Interviewer: What is the target, and where does the binder sit?

Designer: It is a lipocalin-like protein from Flavobacterium. A 68-residue minibinder lies across a helical stretch and the neighbouring strands and loops. All structures and binding outcomes here are computed; none has been measured.

Interviewer: The target sequence is: MKNFLCALVAFLLTAPMWAQKYTTKDIKGNWKLVTYNVHGASLDVMSGKATLTEKDDSPLMAAMGPKLIADMESYTDNLRMSSLEITEDTFTQIIFDFMRNGTYKLTEEKGQQFISANFDNGTKDEIAFKFIDGKLCLFSVKGPKQYIYTKL

The starting binder is: MREYRFRVTPVAENIYAVTATDERGRESLAAVELDLNGPDAKRKLAEAVGAFPDPDFDPEKAEFELPQ

In silico complex, binder last:
């Protein structure tokens, strides 16, 4: 009894949180783009308002902040027409008039899950994904962009 | 494959605007602080051009029209 209880308590106090592993059931559906993030800025697609996420008074943000905000807000109407459909085996993403359609598998590397896609145009991509407050976030480990979706 | 033109314009000392223009003339704006003559200039420019929302864009393949 005492050894079991001590082991259980030590396990609870020192064990890391169990990593969540999402399945195709979790990502399937039709998804609406609600947030578009780039390095240093975030656009709320529904309101059409952008904010700087870099809050320091850097020379860069002093010189360019208002223009970056205006540029991001100019995308609002096009981003509102975006769509994402994920089925058991297909991935279709439309951003503006850019479309990627193909088959996919879920993969994992070093604790990060990916949508590993083969697109109909012959290209491939490893699209990182996670959930933030129930929203699906698609991002690239190579690029600064994040697409955040709510389920329809 | 989409073709983009990336134009680099000085704004202040070591501060550059980077304008991406697609085949239809749609523009996006990025900004970066860098030494344009430094060894990391291309990498920093590539990291900056994330504002255009093309999901297929590979910033490592971008070619930049430098000022002057």
């Amino acid at each position: 009894m005492k050894n079991f209880l001590c082991a259980l308590v030590a396990f609870l106090l020192t064990a890391p949180m169990w990593a969540q592993k999402y399945t195709t059931k979790d990502i399937k559906g039709n998804w609406k783009l609600v947030t578009y993030n780039v390095h240093g800025a975030s656009l709320d697609v529904m309101s059409g308002k952008a904010t700087l996420t870099e809050k320091d008074d850097s020379p860069l943000m002093a010189a360019m902040g208002p223009k970056l905000i205006a540029d991001m807000e100019s995308y609002t109407d096009n981003l509102r027409m975006s769509s994402l459909e994920i089925t058991e085996d297909t991935f279709t993403q439309i951003i503006f008039d850019f479309m990627r359609n193909g088959t996919y598998k879920l993969t994992e590397e070093k604790g990060q899950q990916f949508i590993s896609a083969n697109f109909d145009n012959g290209t491939k991509d490893e699209i990182a994904f996670k959930f933030i407050d129930g929203k699906l976030c698609l991002f690239s480990v190579k690029g600064p962009k994040q697409y955040i979706y709510t389920k329809l | 494959m989409r073709e983009y033109r990336f134009r680099v314009t000085p704004v202040a000392e070591n501060i550059y605007a980077v304008t991406a223009t697609d085949e239809r003339g749609r523009e996006s704006l990025a900004a970066v602080e860098l030494d344009l003559n430094g060894p990391d200039a291309k990498r920093k420019l590539a990291e900056a051009v994330g504002a255009f929302p093309d999901p297929d864009f590979d910033p490592e393949k971008a070619e930049f029209e430098l000022p002057q």

What holds them together?

Designer: Binder strand residues V11, I15, A17, L29 and A31 meet the helical patch around target M64. Binder residues 51 to 56 make backbone hydrogen bonds to target Y36, R100, K145 and Y147. Each step tests a binder mutation against the reference, the best design so far.

Interviewer: In which direction does A17M push predicted binding?

Designer: Downward, so alanine stays. Either side chain reaches target M64 from the second strand, but with methionine, binder L29 loses target M64 and L68. The longer residue probably crowds its neighbour.

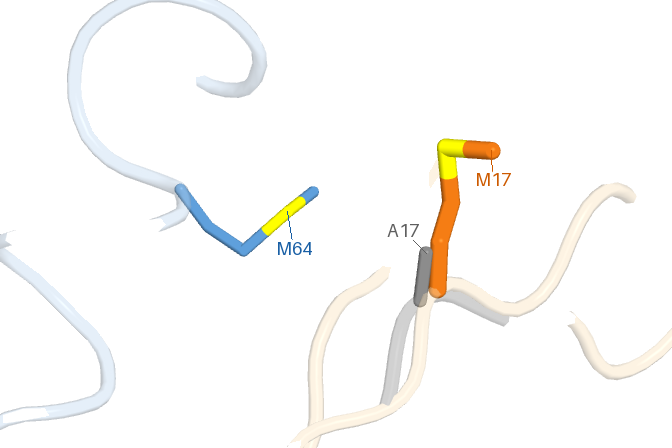
A17M beside target M64, with the old side chain gray, the new one orange and target residues blue. Only one of the repeated predictions is pictured each time, with dashes for its possible hydrogen bonds; a bond that most other predictions lack is treated as absent in the text.

Interviewer: Is S28F predicted to bind more poorly than the reference, or not?

Designer: No, more strongly, and it is carried forward. Serine, on the third strand, touches only target Y75; phenylalanine also reaches F96 and F98. Its ring seems to suit this aromatic cluster.

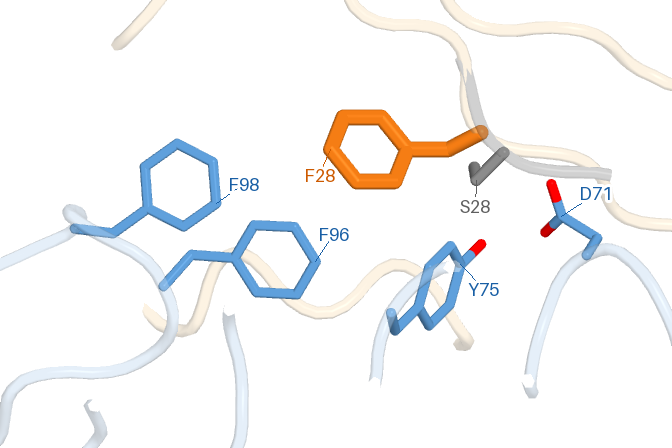
S28F with target D71, Y75, F96 and F98.

Interviewer: Does V32H improve binding?

Designer: No, predicted binding is far worse. Valine, on the third strand, only grazes target L60. The variant cannot be placed reliably on the target, so there are no new contacts to interpret.

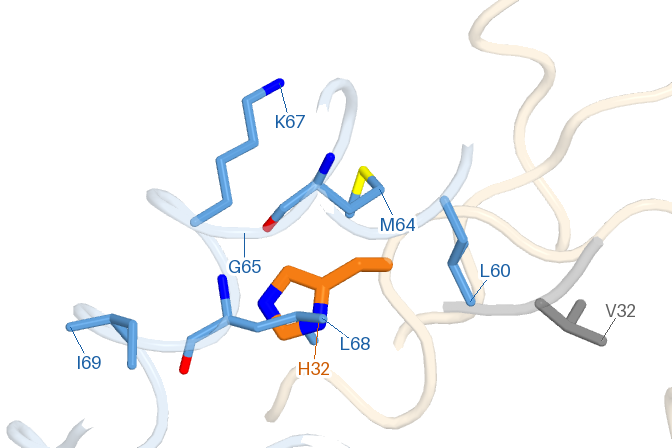
V32H laid onto the earlier design's pose, with target L60, M64, K67 and L68.

Interviewer: Does the F52L variant bind less or more avidly?

Designer: More avidly in the prediction, and it becomes the reference. This loop position keeps its backbone hydrogen bond to target K145, while binder R26 loses contact with target F98. A smaller hydrophobic residue may fit more easily, but the contacts don't explain the gain.

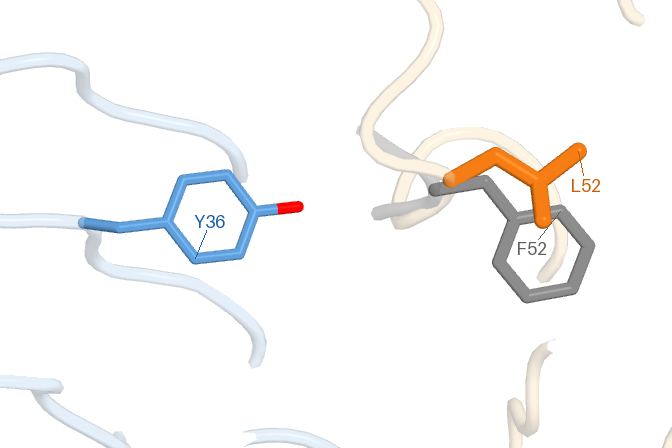
F52L beside target Y36.

Interviewer: Which way does Y4T move binding?

Designer: Downward, as modelled. The first-strand tyrosine brushes target F98, whereas threonine makes no lasting contact. Binder M1 picks up F98, but binder R2 loses it, and binder A17 leaves target M64. The ring may help position its neighbours.

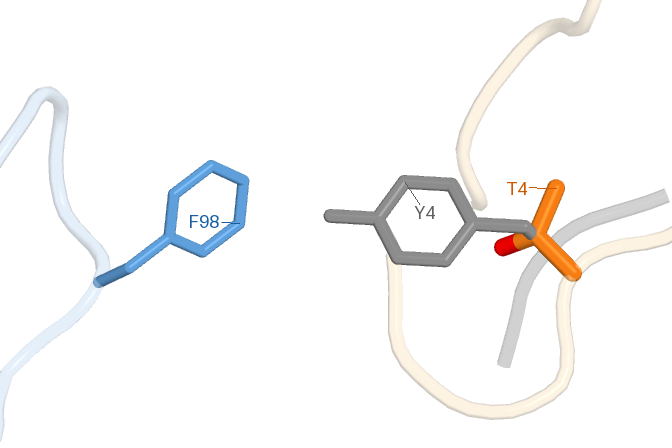
Y4T beside target F98.

Interviewer: Would a colleague be justified in expecting weaker binding from V32G?

Designer: Yes, it is predicted to be far weaker. Both residues just skim target L60, so contacts don't explain it. Valine favors strands more than glycine or histidine does, suggesting that both losses reflect poorer support for the binder's fold.

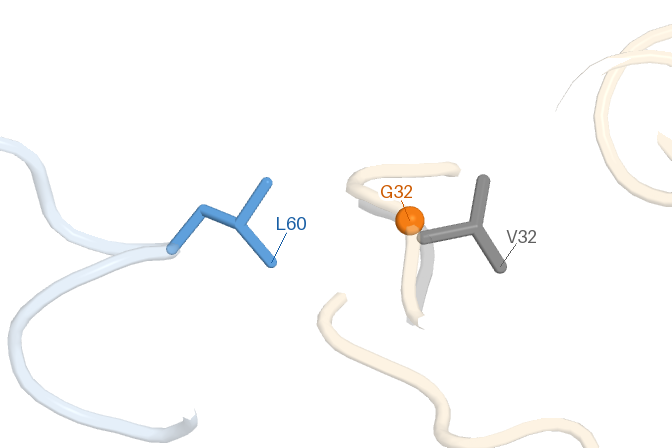
V32G beside target L60.

Interviewer: Does E47L make it bind better?

Designer: No, computed binding stays about the same, and the reference stands. The helix glutamate has no consistent target partner, and leucine only brushes target P144, probably burying too little to matter.

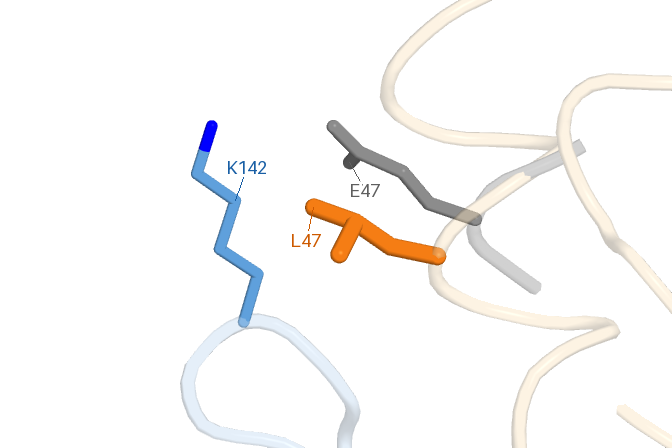
E47L with target K142.

Interviewer: Is binding less or more avid with E27Q?

Designer: Much less avid, by prediction. The third-strand glutamate lightly touches target D71. The variant adopts a different pose, with glutamine against target F139 and hydrogen-bonded to Q146. The charge may favor the original arrangement, though its contacts don't show how.

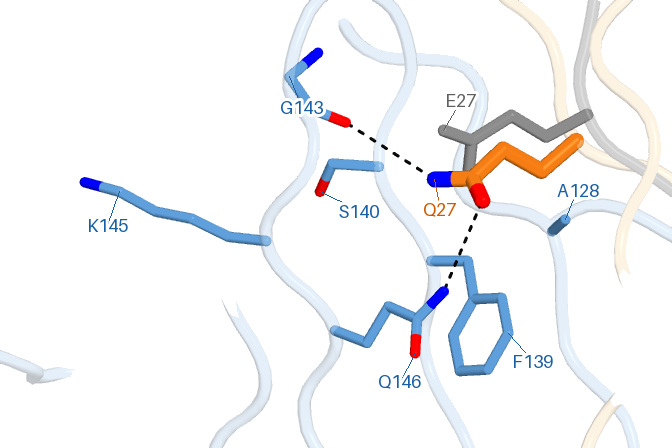
E27Q with the old binder laid onto the new pose, showing target F139, K145 and Q146.

Interviewer: Where does P53D take predicted binding?

Designer: Steeply downward. The loop proline nestles against target Y36, Y75 and F96, and its backbone hydrogen-bonds to Y147. Aspartate yields no dependable pose. Putting a charge among those rings while relaxing the backbone is probably costly.

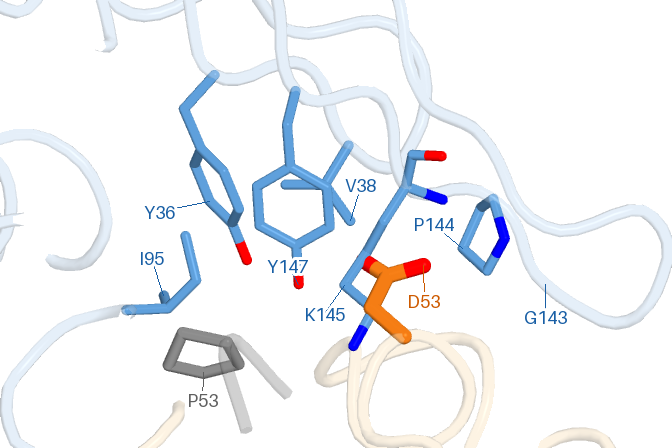
P53D laid onto the earlier design's pose, with target Y36, I95, K145 and Y147.

Interviewer: Does A31N bind more poorly than the reference, or not?

Designer: Yes, far more poorly in the model. Alanine, on the third strand, lies against target M64 and L68. Asparagine keeps only M64, and binder L29 also loses L68. A larger, polar group seems ill suited to this close hydrophobic fit.

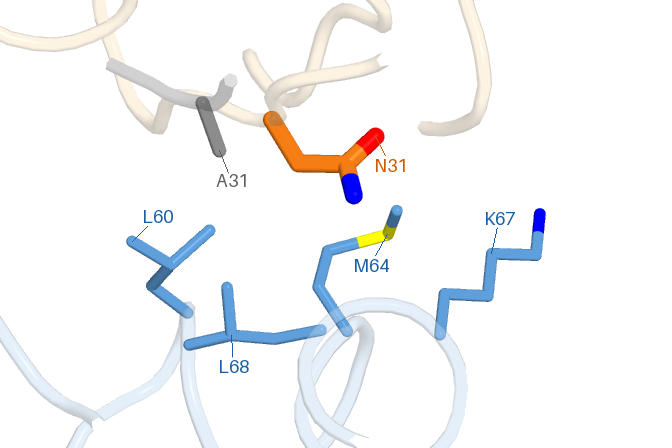
A31N with target L60, M64, K67 and L68.

Interviewer: Does E33L strengthen binding?

Designer: No, predicted binding falls sharply. This third-strand glutamate skims target P59 and L60; leucine skims only L60. Binder A17 also loses target M64, and binder A31 loses target L68, so the mutation may unsettle how the sheet sits.

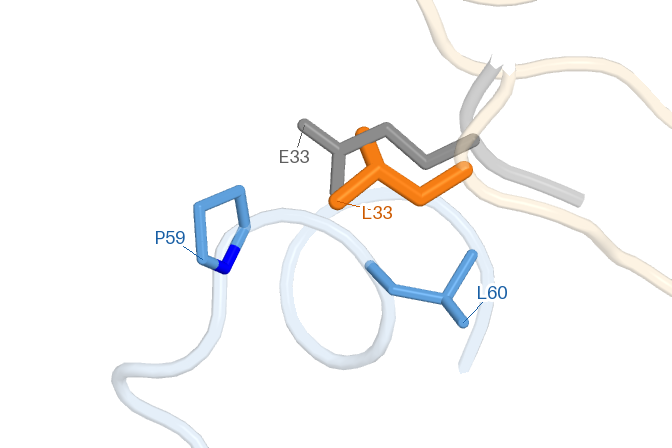
E33L with target P59 and L60.

Interviewer: Does R26H bind less or more avidly?

Designer: More avidly, as computed, and it joins the reference. This third-strand position trades a salt bridge with target D97 for packing against F96. Binder Y4 and F28 gain packing on target F98 relative to the previous reference, suggesting a better fit among the rings. There are apparent costs: binder D22 approaches the like-charged target D97, binder A17 loses target M64, and binder P53 loses target F96.

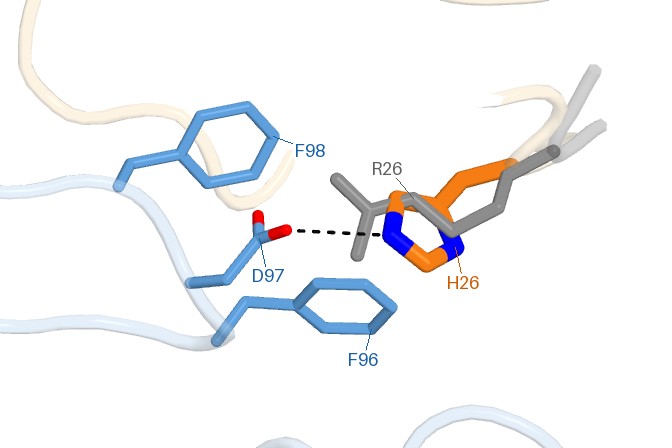
R26H with target F96, D97 and F98.

Interviewer: In which direction does V11Q push binding?

Designer: Neither; the prediction stays about level, so valine remains. Glutamine preserves the first strand's contact with target M64 and adds a hydrogen bond to K67. Competition from water may leave that bond worth little.

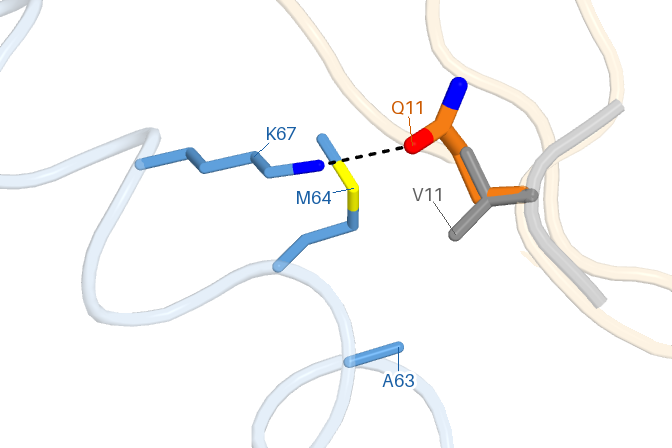
V11Q with target A63, M64 and K67.

Interviewer: Would a colleague be justified in expecting weaker binding from M1Q?

Designer: No, predicted binding is comparable, and the reference is unchanged. The terminal methionine grazes target N121 and T123, and glutamine grazes only T123. Neither seems to contribute much.

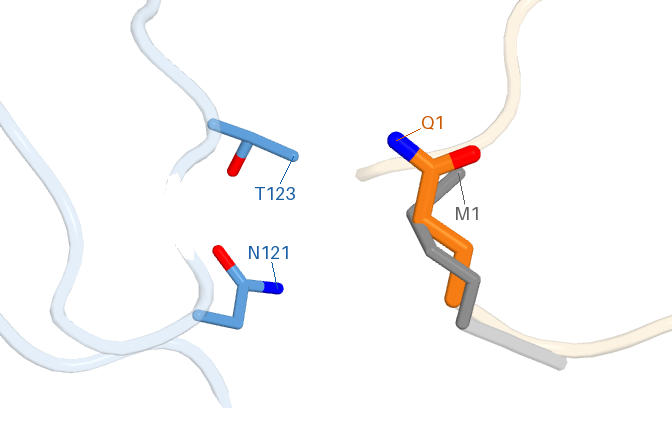
M1Q with target N121 and T123.

Interviewer: Does F28L improve binding?

Designer: No, modelled binding is far worse. Leucine keeps target Y75 but loses F96 and F98. Binder R2 loses its hydrogen bond to the target D97 backbone, and binder Y4 loses target F98. Binder P53 regains target F96 and binder D22 moves clear of target D97, but apparently neither makes up for the missing ring.

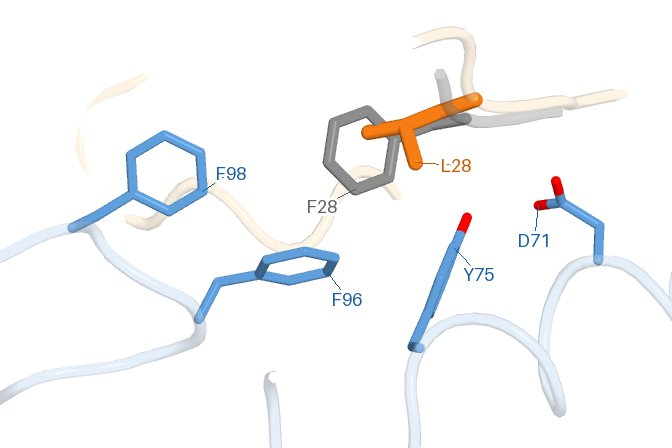
F28L with target D71, Y75, F96 and F98.

Interviewer: And F28Y, less or more avid?

Designer: Less avid, by prediction, so phenylalanine stays. Tyrosine holds target Y75 and F96 but loses F98, with the same changes elsewhere as leucine. Keeping a ring probably limits the loss, while the hydroxyl may prevent a full fit.

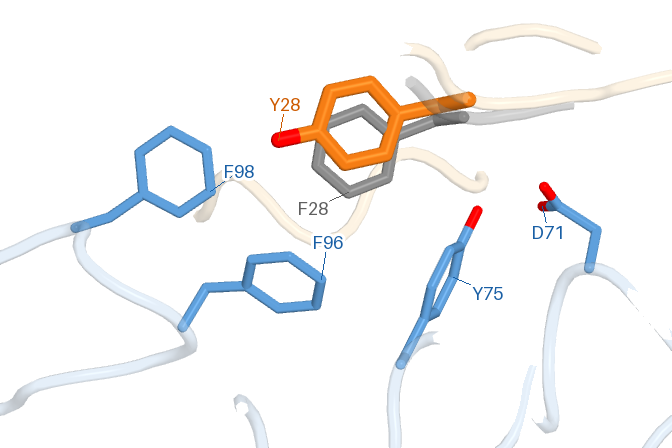
F28Y with target D71, Y75, F96 and F98.

Interviewer: Which design is best overall?

Designer: The one carrying S28F, F52L and R26H. It is predicted to bind far better than the start, with a confidently modelled interface. Its sequence is: MREYRFRVTPVAENIYAVTATDERGHEFLAAVELDLNGPDAKRKLAEAVGALPDPDFDPEKAEFELPQ

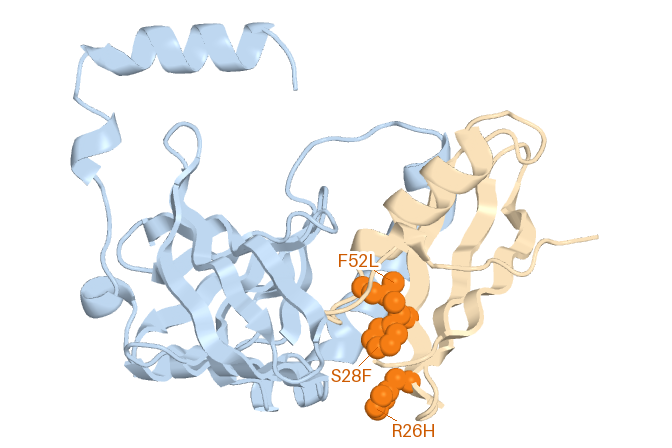
The final complex, with the target pale blue, the binder pale orange and the side chains changed by R26H, S28F and F52L as orange spheres.

Interviewer: What does this target want from a binder?

Designer: The predictions favor rings against target Y75, F96 and F98: phenylalanine at binder position 28, supported by H26 and Y4. At the target's helical patch, they favor hydrophobic packing from binder I15 and L29, with small alanines at 17 and 31.

In the binder's loop, they favor leucine over phenylalanine at 52 and proline over aspartate at 53. The best design also retains the loop's backbone hydrogen bonds, binder P55 against target I95 and F98, and salt bridges from binder R24 and D56 to target D97 and R100, respectively, though no step isolates these.

The predictions argue against adding bulk at binder 17 or 31, putting charge at 53, or casually replacing E27, V32 and E33, which matter despite scarcely touching the target. Binder positions 1, 11 and 47 tolerate the mutations tried, but an added contact alone does not ensure stronger predicted binding.